# Nanobody design against a teleost CARD domain-containing protein

Target sequence: MSDISESIKDAVISVLPSVPEETLTLLVETILHQGVESKDDLQYIREQEIAEVIRPIQCRKLLNAWK

Starting nanobody (numbered sequentially, like the target): QVQLVESGGGPVEAGGSLRLSCAASGRTFDIKVVAWFRQAPGKEREFLSVLLMKPGIESIADSVKGRFTMSRDPAKITVYLQMNGLKPEDTAVYYCAALTVPPDGSFWDENNYDDWGQGTQVTVSS

A model of the two together, with the target as the first chain:
């Protein structure tokens, strides 16, 4: 439960290593806003929930990696 | 397309507060991101804050964190910048900017924003 923010950050970086730090911060906050409580919850994130932070190809890369 | 108009600027004494408004018109339902920037005389434009419209998540620049906050009208057509504890260093023209898609790069980079207001002057006297 502690470190969930870091776990999500790591899960994003492993797929999108070049994402700007400020985008990464916003993305992690957006994902947490969906109610993610563990790394396993990332499989339930939908593209429409992160589309305001990153572009479609990046969304698909993340979602494919997390499913 | 989208037109943005800032208002609420003006003279204010140090330590005072102002609330700036960014009114959007046109095709506003596509707006995903609204940001505030400022430009002091002789300086480059500086990022202040950004609001992701759908989730309502904001990010504030460290230089103004704790003093400035963003909010929006529940009707989704007006975004605000609440400025407290104003200092003479906050004197600048304040601009709002909008995006209909996420930037290809940093949210803090002024060059990534498509639509801009004309600006509102804030002048903080000692």
């Amino acid at each position: 439960m502690s470190d969930i923010s870091e776990s999500i950050k790591d899960a994003v970086i492993s797929v999108l290593p070049s994402v700007p730090e400020e985008t990464l911060t916003l993305l992690v906050e957006t994902i947490l806003h969906q109610g993610v409580e563990s790394k396993d919850d990332l499989q339930y994130i939908r593209e429409q929930e992160i589309a305001e932070v990153i572009r479609p190809i990046q969304c698909r890369k993340l979602l494919n990696a997390w499913k | 397309q989208v037109q943005l108009v800032e208002s609420g600027g003006g003279p204010v004494e140090a330590g005072g507060s102002l609330r700036l408004s960014c009114a959007a018109s046109g095709r506003t339902f596509d707006i995903k991101v609204v940001a505030w920037f400022r430009q002091a005389p002789g300086k480059e434009r500086e990022f202040l804050s950004v609001l992701l419209m759908k989730p309502g998540i904001e990010s504030i620049a460290d230089s103004v964190k704790g003093r400035f906050t963003m909010s929006r009208d529940p009707a989704k057509i007006t975004v605000y910048l609440q400025m407290n504890g104003l200092k003479p260093e906050d004197t600048a023209v304040y601009y709002c900017a909008a995006l209909t898609v996420p930037p290809d790069g940093s949210f803090w980079d002024e060059n990534n924003y498509d639509d801009w207001g004309q600006g509102t002057q804030v002048t903080v006297s000692s």

All structures and binding effects here came from computation rather than measurement.

## Valine 101 to isoleucine, proline 102 to valine, serine 106 to phenylalanine, phenylalanine 107 to arginine

In the binder's CDR3, Val101 grazed target Arg55, Pro102 lay against target residues 52–54 with a backbone hydrogen bond to Arg55, Ser106 hydrogen-bonded to target Glu22, and Phe107 rested on target Thr23, Leu26 and Val53. Once these changes were made, the predicted grip was looser than the starting design's. No reliable pose emerged, perhaps because arginine's charge suited that largely nonpolar patch poorly.

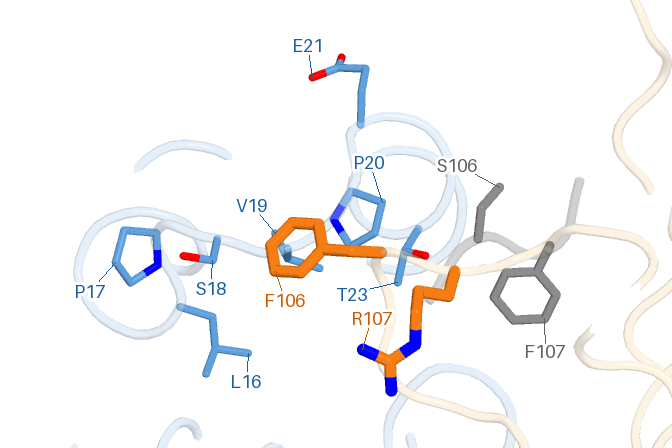
Phenylalanine 107 to arginine and serine 106 to phenylalanine, overlaid on the earlier pose near target Pro20, Glu21 and Thr23 (old side chains gray, new orange, target blue). Only one of the repeated predictions is pictured each time, with dashes for its possible hydrogen bonds; a bond that most other predictions lack is treated as absent in the text.

## Lysine 32 to tyrosine, lysine 54 to glutamine, isoleucine 57 to serine, proline 102 to methionine

Binder Lys32 (CDR1), Lys54 (CDR2) and Pro102 all touched target Glu52, while Ile57 (CDR2) lay against target Glu29, Thr30 and His33. The changes rendered the binder less potent in the prediction, with no dependable placement. Removing two positive charges beside a glutamate may have contributed.

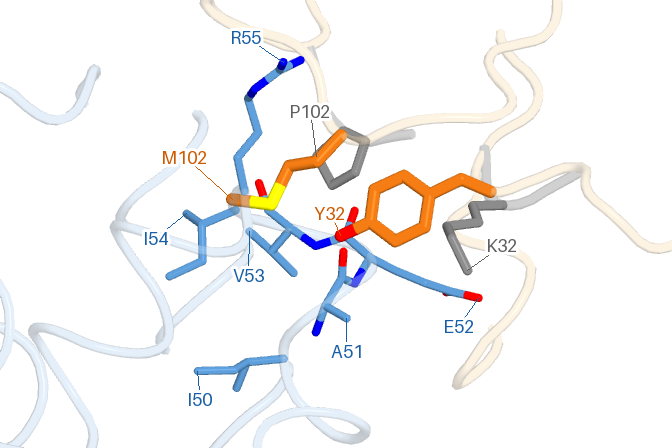
Proline 102 to methionine and lysine 32 to tyrosine, overlaid on the earlier pose near target residues 50–55.

## Proline 55 to leucine, valine 101 to glutamate, aspartate 104 to glutamate, serine 106 to aspartate

Binder Pro55 skimmed target His33 and Glu52, Val101 and Asp104 grazed target Arg55, and Ser106 bonded to target Glu22. With the changes in place, predicted binding was stronger, and this mutant became the best design so far.

Glu104 formed a salt bridge with target Arg55, plausibly through its longer reach. Leu55 met target Thr30, and the binder's backbone at 53 and 55 hydrogen-bonded to target Glu52. Asp106 lay against target Pro20 and Glu22, while Glu101 made no lasting contact. No single change could be credited.

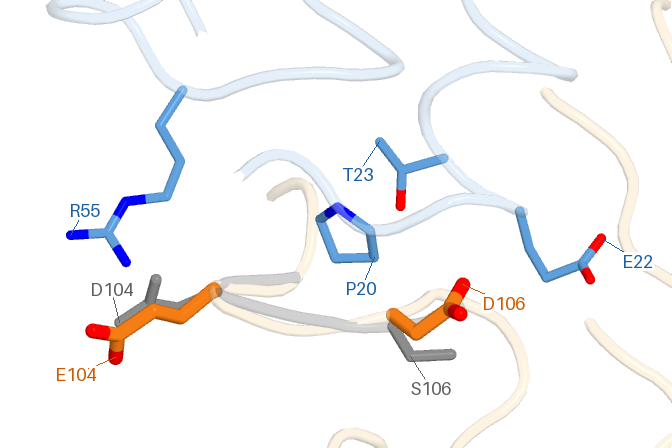
Serine 106 to aspartate and aspartate 104 to glutamate, with target Pro20, Glu22, Thr23 and Arg55.

## Leucine 55 to lysine, proline 102 to serine, phenylalanine 107 to arginine, tryptophan 108 to asparagine

Binder Leu55 touched target Thr30 and Glu52, Pro102 and Phe107 flanked target Val53, and Trp108 leaned on target Glu22. Once they were replaced, the binder was expected to grip far more loosely than the best design so far. Its position became uncertain, probably because four nonpolar contacts turned polar together.

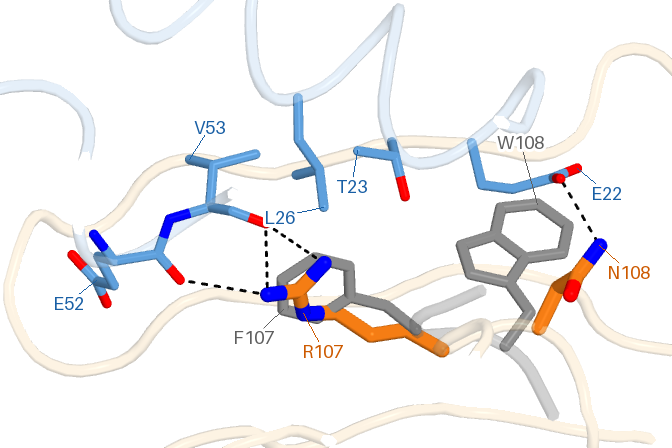
Phenylalanine 107 to arginine and tryptophan 108 to asparagine, with target Glu22, Leu26 and Val53.

## Leucine 55 to methionine, proline 102 to valine, glycine 105 to methionine, phenylalanine 107 to isoleucine

Binder Gly105 brushed target Pro20 and Thr23, while Leu55, Pro102 and Phe107 held the contacts just described. These changes rendered the modelled binder far less potent, without a trustworthy pose. Every replacement was nonpolar, suggesting that shape mattered too: proline and glycine both influence how a loop bends.

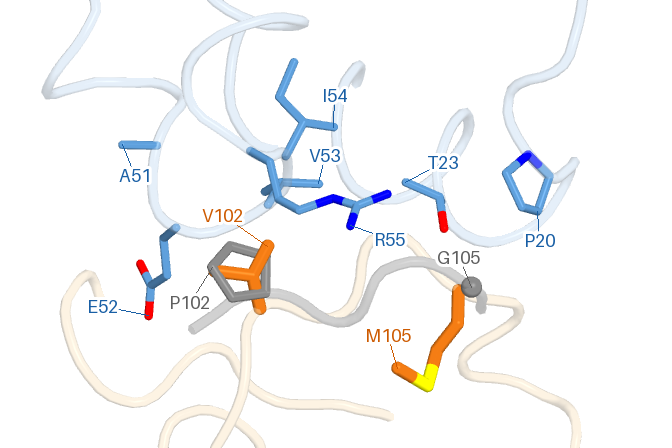
Proline 102 to valine and glycine 105 to methionine, with target Pro20, Thr23 and residues 51–55.

## Methionine 53 to tyrosine

Binder Met53, in CDR2, hydrogen-bonded to target Glu52 through its backbone. With tyrosine in place, computed binding was about the same, and the change was not kept. Tyr53 only grazed Glu52, so that bond seemed dispensable.

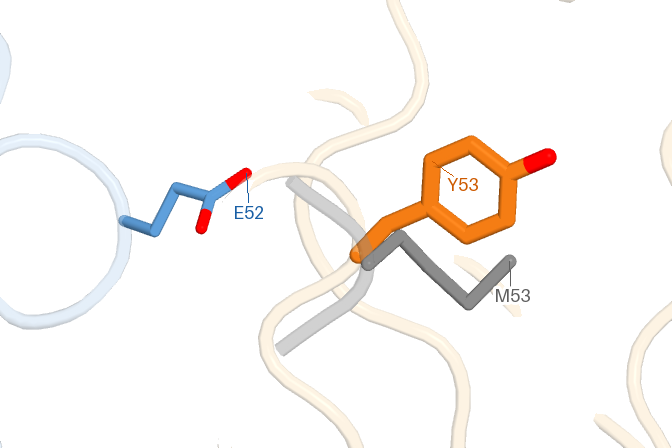
Methionine 53 to tyrosine, beside target Glu52.

## Lysine 54 to arginine, tryptophan 108 to serine

Binder Lys54 lay against target Glu52 and bonded to it through the backbone, and Trp108 leaned on target Glu22. Once both changes were made, the binder was predicted to grip more tightly, and both were carried forward.

Arg54 formed a salt bridge with Glu52, which lost its contact with binder Leu52 and its backbone bonds from the binder. Ser108 scarcely reached Glu22, but binder Phe47 now met it, and binder Val50 met target Leu26. Arginine's broad charged group may have paired better with the carboxylate, or the smaller serine may have allowed a closer fit.

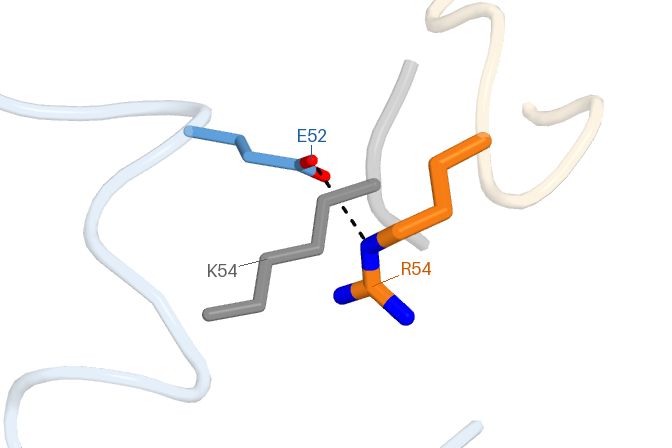
Lysine 54 to arginine, beside target Glu52.

## Phenylalanine 107 to histidine

Binder Phe107 covered target Thr23, Leu26 and Val53. This change alone rendered the binder far less potent in the prediction, and no reliable pose remained. The patch apparently preferred a nonpolar ring to a smaller, polar one.

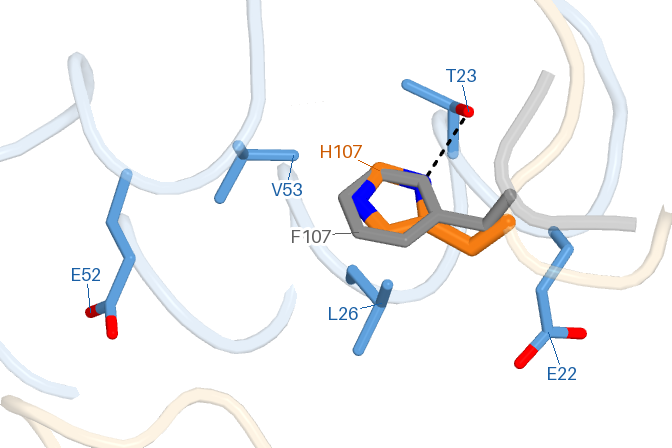
Phenylalanine 107 to histidine, with target Thr23, Leu26 and Val53.

## Phenylalanine 29 to alanine, glutamate 58 to proline, phenylalanine 107 to histidine, asparagine 111 to aspartate

Binder Phe29 and Asn111 had no stable target contact, Glu58 grazed target Leu26, and Phe107 covered its usual patch. With these changes in place, predicted binding was weaker than for the best design so far. This time His107 held the patch and hydrogen-bonded to target Thr23, and binder Pro102 gained contact with target Ile54. The new bond probably could not repay the lost nonpolar surface.

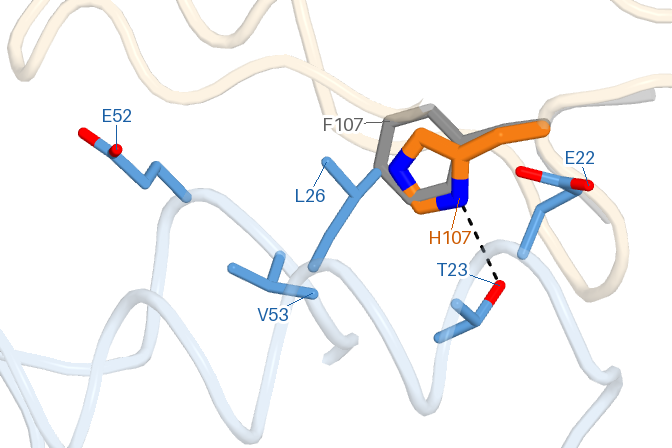
Phenylalanine 107 to histidine in this mutant, with target Glu22, Thr23, Leu26 and Val53.

## Phenylalanine 107 to serine, serine 108 to arginine

Binder Phe107 sat on target Thr23, Leu26 and Val53, and Ser108 skimmed target Glu22. Once both were changed, the computed grip was far looser and the pose unresolved. Any attraction between arginine and Glu22 presumably could not make up for the missing ring.

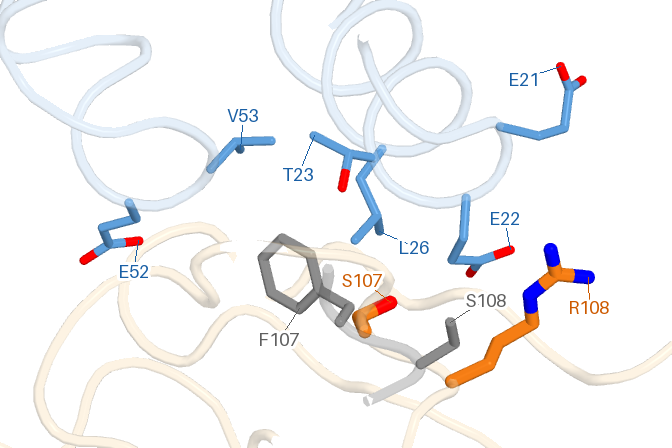
Phenylalanine 107 to serine and serine 108 to arginine, with target residues 21–23, Leu26 and Val53.

## Valine 33 to serine

Binder Val33, in CDR1, had no lasting contact with the target. Serine rendered the binder far more potent in the prediction, and this mutant became the best design so far.

Ser33 made no steady contact either, but CDR3 gained several: Pro102 with target Ile54, Glu104 with target Arg55, and a hydrogen bond from Asp106 to the backbone of target Thr23. The effect was presumably indirect, with the smaller side chain letting CDR3 settle better.

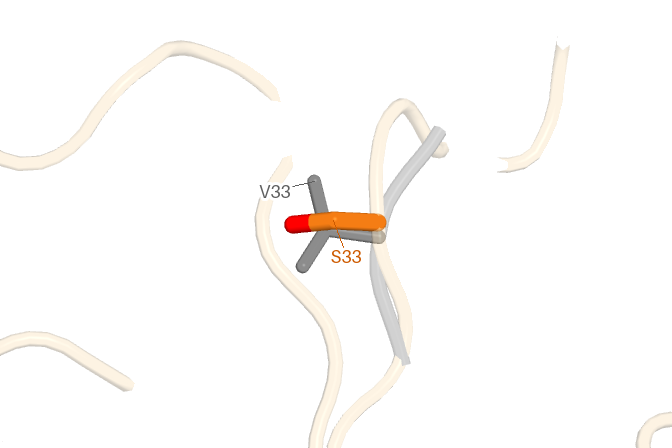
Valine 33 to serine, with no target residue close enough to draw.

## Phenylalanine 29 to serine, glutamate 58 to proline, phenylalanine 107 to histidine, glutamate 110 to alanine

Binder Phe29 and Glu110 made no steady target contact, Glu58 brushed target Leu26, and Phe107 occupied its patch. With the changes in place, modelled binding was weaker. His107 again bonded to target Thr23, and binder Leu52 and Ser108 met target Val53 and Glu22, respectively. However, binder Glu104 lost its salt bridge to target Arg55, which may have compounded the cost of a polar ring.

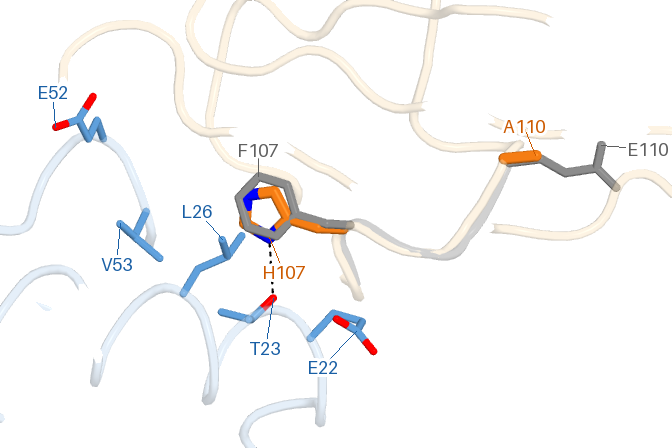
Phenylalanine 107 to histidine and glutamate 110 to alanine, with target Thr23, Leu26 and Val53.

## Leucine 55 to glycine, isoleucine 57 to glutamate, serine 59 to phenylalanine, proline 102 to isoleucine

Binder Leu55 and Ile57 shared target His33, Ser59 hydrogen-bonded to target Glu22 and touched Leu26, and Pro102 lay along target residues 52–55. Once these changes were made, the predicted grip was far looser.

Phe59 spread over target Glu21, Glu22, Thr25 and Leu26, but Gly55 hardly reached the target and Ile102 lacked proline's contact with target Val53. Binder Arg54 lost its salt bridge, and Phe47 and Val50 lost their contacts. Binder Glu57 and Asp106 sat near target Glu52 and Glu22, respectively, so repulsion likely helped outweigh new hydrogen bonds elsewhere.

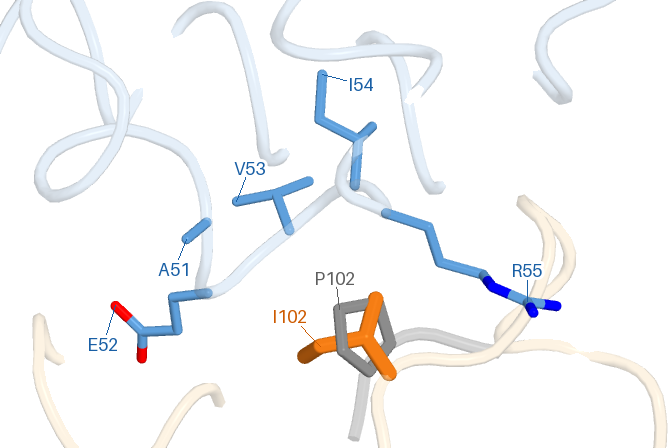
Proline 102 to isoleucine, with target residues 51–55.

## Glutamate 58 to threonine, aspartate 109 to glutamate, asparagine 111 to serine, asparagine 112 to glutamate

Binder Glu58 grazed target Leu26, while the three CDR3 residues had no stable target contact. The changes rendered the binder more potent in the prediction, and all were kept. Thr58 still only grazed Leu26 and the others stayed clear, so the contacts did not explain the gain.

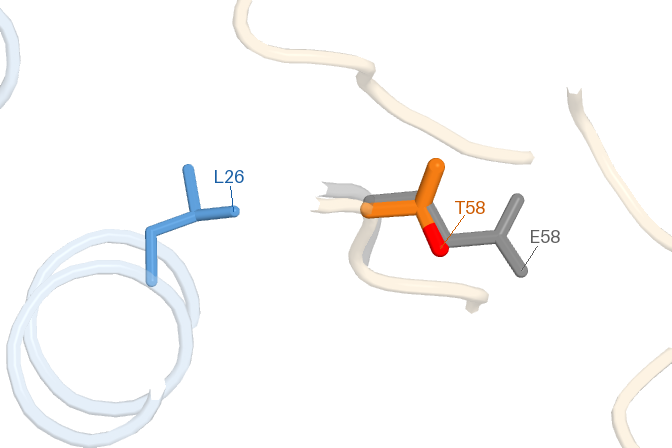
Glutamate 58 to threonine, beside target Leu26.

## Isoleucine 57 to tyrosine

Binder Ile57 lay against a target helix at Glu29, Thr30 and His33. With tyrosine in place, computed binding was far weaker than for the best design so far. Tyr57 kept those neighbours and hydrogen-bonded to His33, and binder Pro102 bonded through its backbone to target Arg55, but binder Val50 left target Leu26. The bulky ring may have pushed CDR2 out of its close fit.

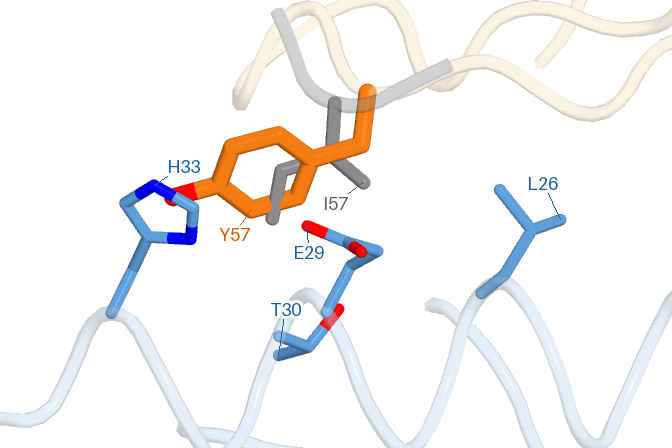
Isoleucine 57 to tyrosine, with target Leu26, Glu29, Thr30 and His33.

## Threonine 58 to serine, serine 59 to arginine, proline 102 to leucine, phenylalanine 107 to glutamine

Binder Thr58, Ser59 and Phe107 all bordered target Leu26, Ser59 also bonded to target Glu22, and Pro102 lay along target residues 52–54. Once they were changed, the binder was expected to grip far more loosely, and no credible pose emerged. Losing Phe107 was a likely cause, although the other changes may have contributed.

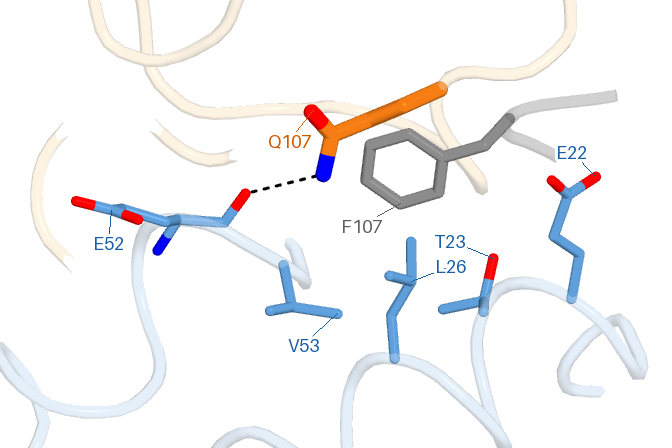
Phenylalanine 107 to glutamine, with target Thr23, Leu26 and Val53.

## What the predictions favored for this target

The best design overall was the mutant that introduced Thr58, Glu109, Ser111 and Glu112. It had a confidently modelled interface and was predicted to bind far more strongly than the starting nanobody.

Final sequence: QVQLVESGGGPVEAGGSLRLSCAASGRTFDIKSVAWFRQAPGKEREFLSVLLMRLGITSIADSVKGRFTMSRDPAKITVYLQMNGLKPEDTAVYYCAALTEPPEGDFSEESEYDDWGQGTQVTVSS

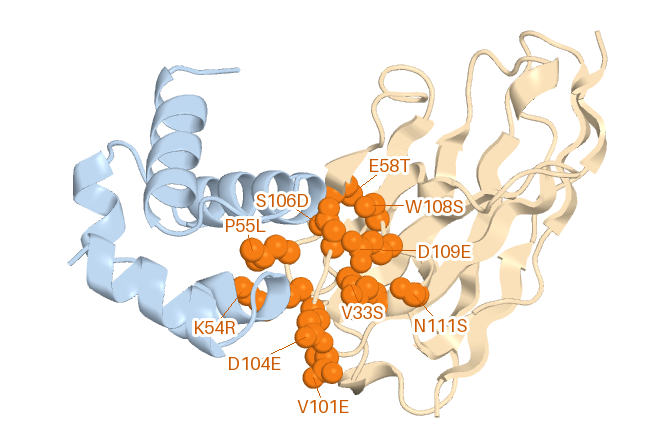
The final complex, with the target pale blue, the binder pale orange and side chains that differ from the start as orange spheres.

The predictions favored nonpolar side chains over target Leu26 and Val53, above all binder Phe107, supported by Val50, Leu52 and Pro102. Every mutant lacking Phe107 or Pro102 fared worse, although proline was never changed alone. Target Glu29, Thr30 and His33 suited a compact nonpolar residue, binder Ile57, with Leu55 alongside.

Around that core, the favored design paired binder Arg54 with target Glu52 and placed binder Glu104 against target Arg55. Binder Ser59 hydrogen-bonded to target Glu22, and Asp106 to the backbone of target residues 21–23. Away from the contacts, serine was strongly preferred to valine at binder position 33.

The predictions argued against polar replacements at binder position 107 and a bulky ring at 57, even when these added a hydrogen bond. They also suggested caution with acidic side chains facing the target's glutamates, although the best design tolerated binder Asp62 near target Glu21.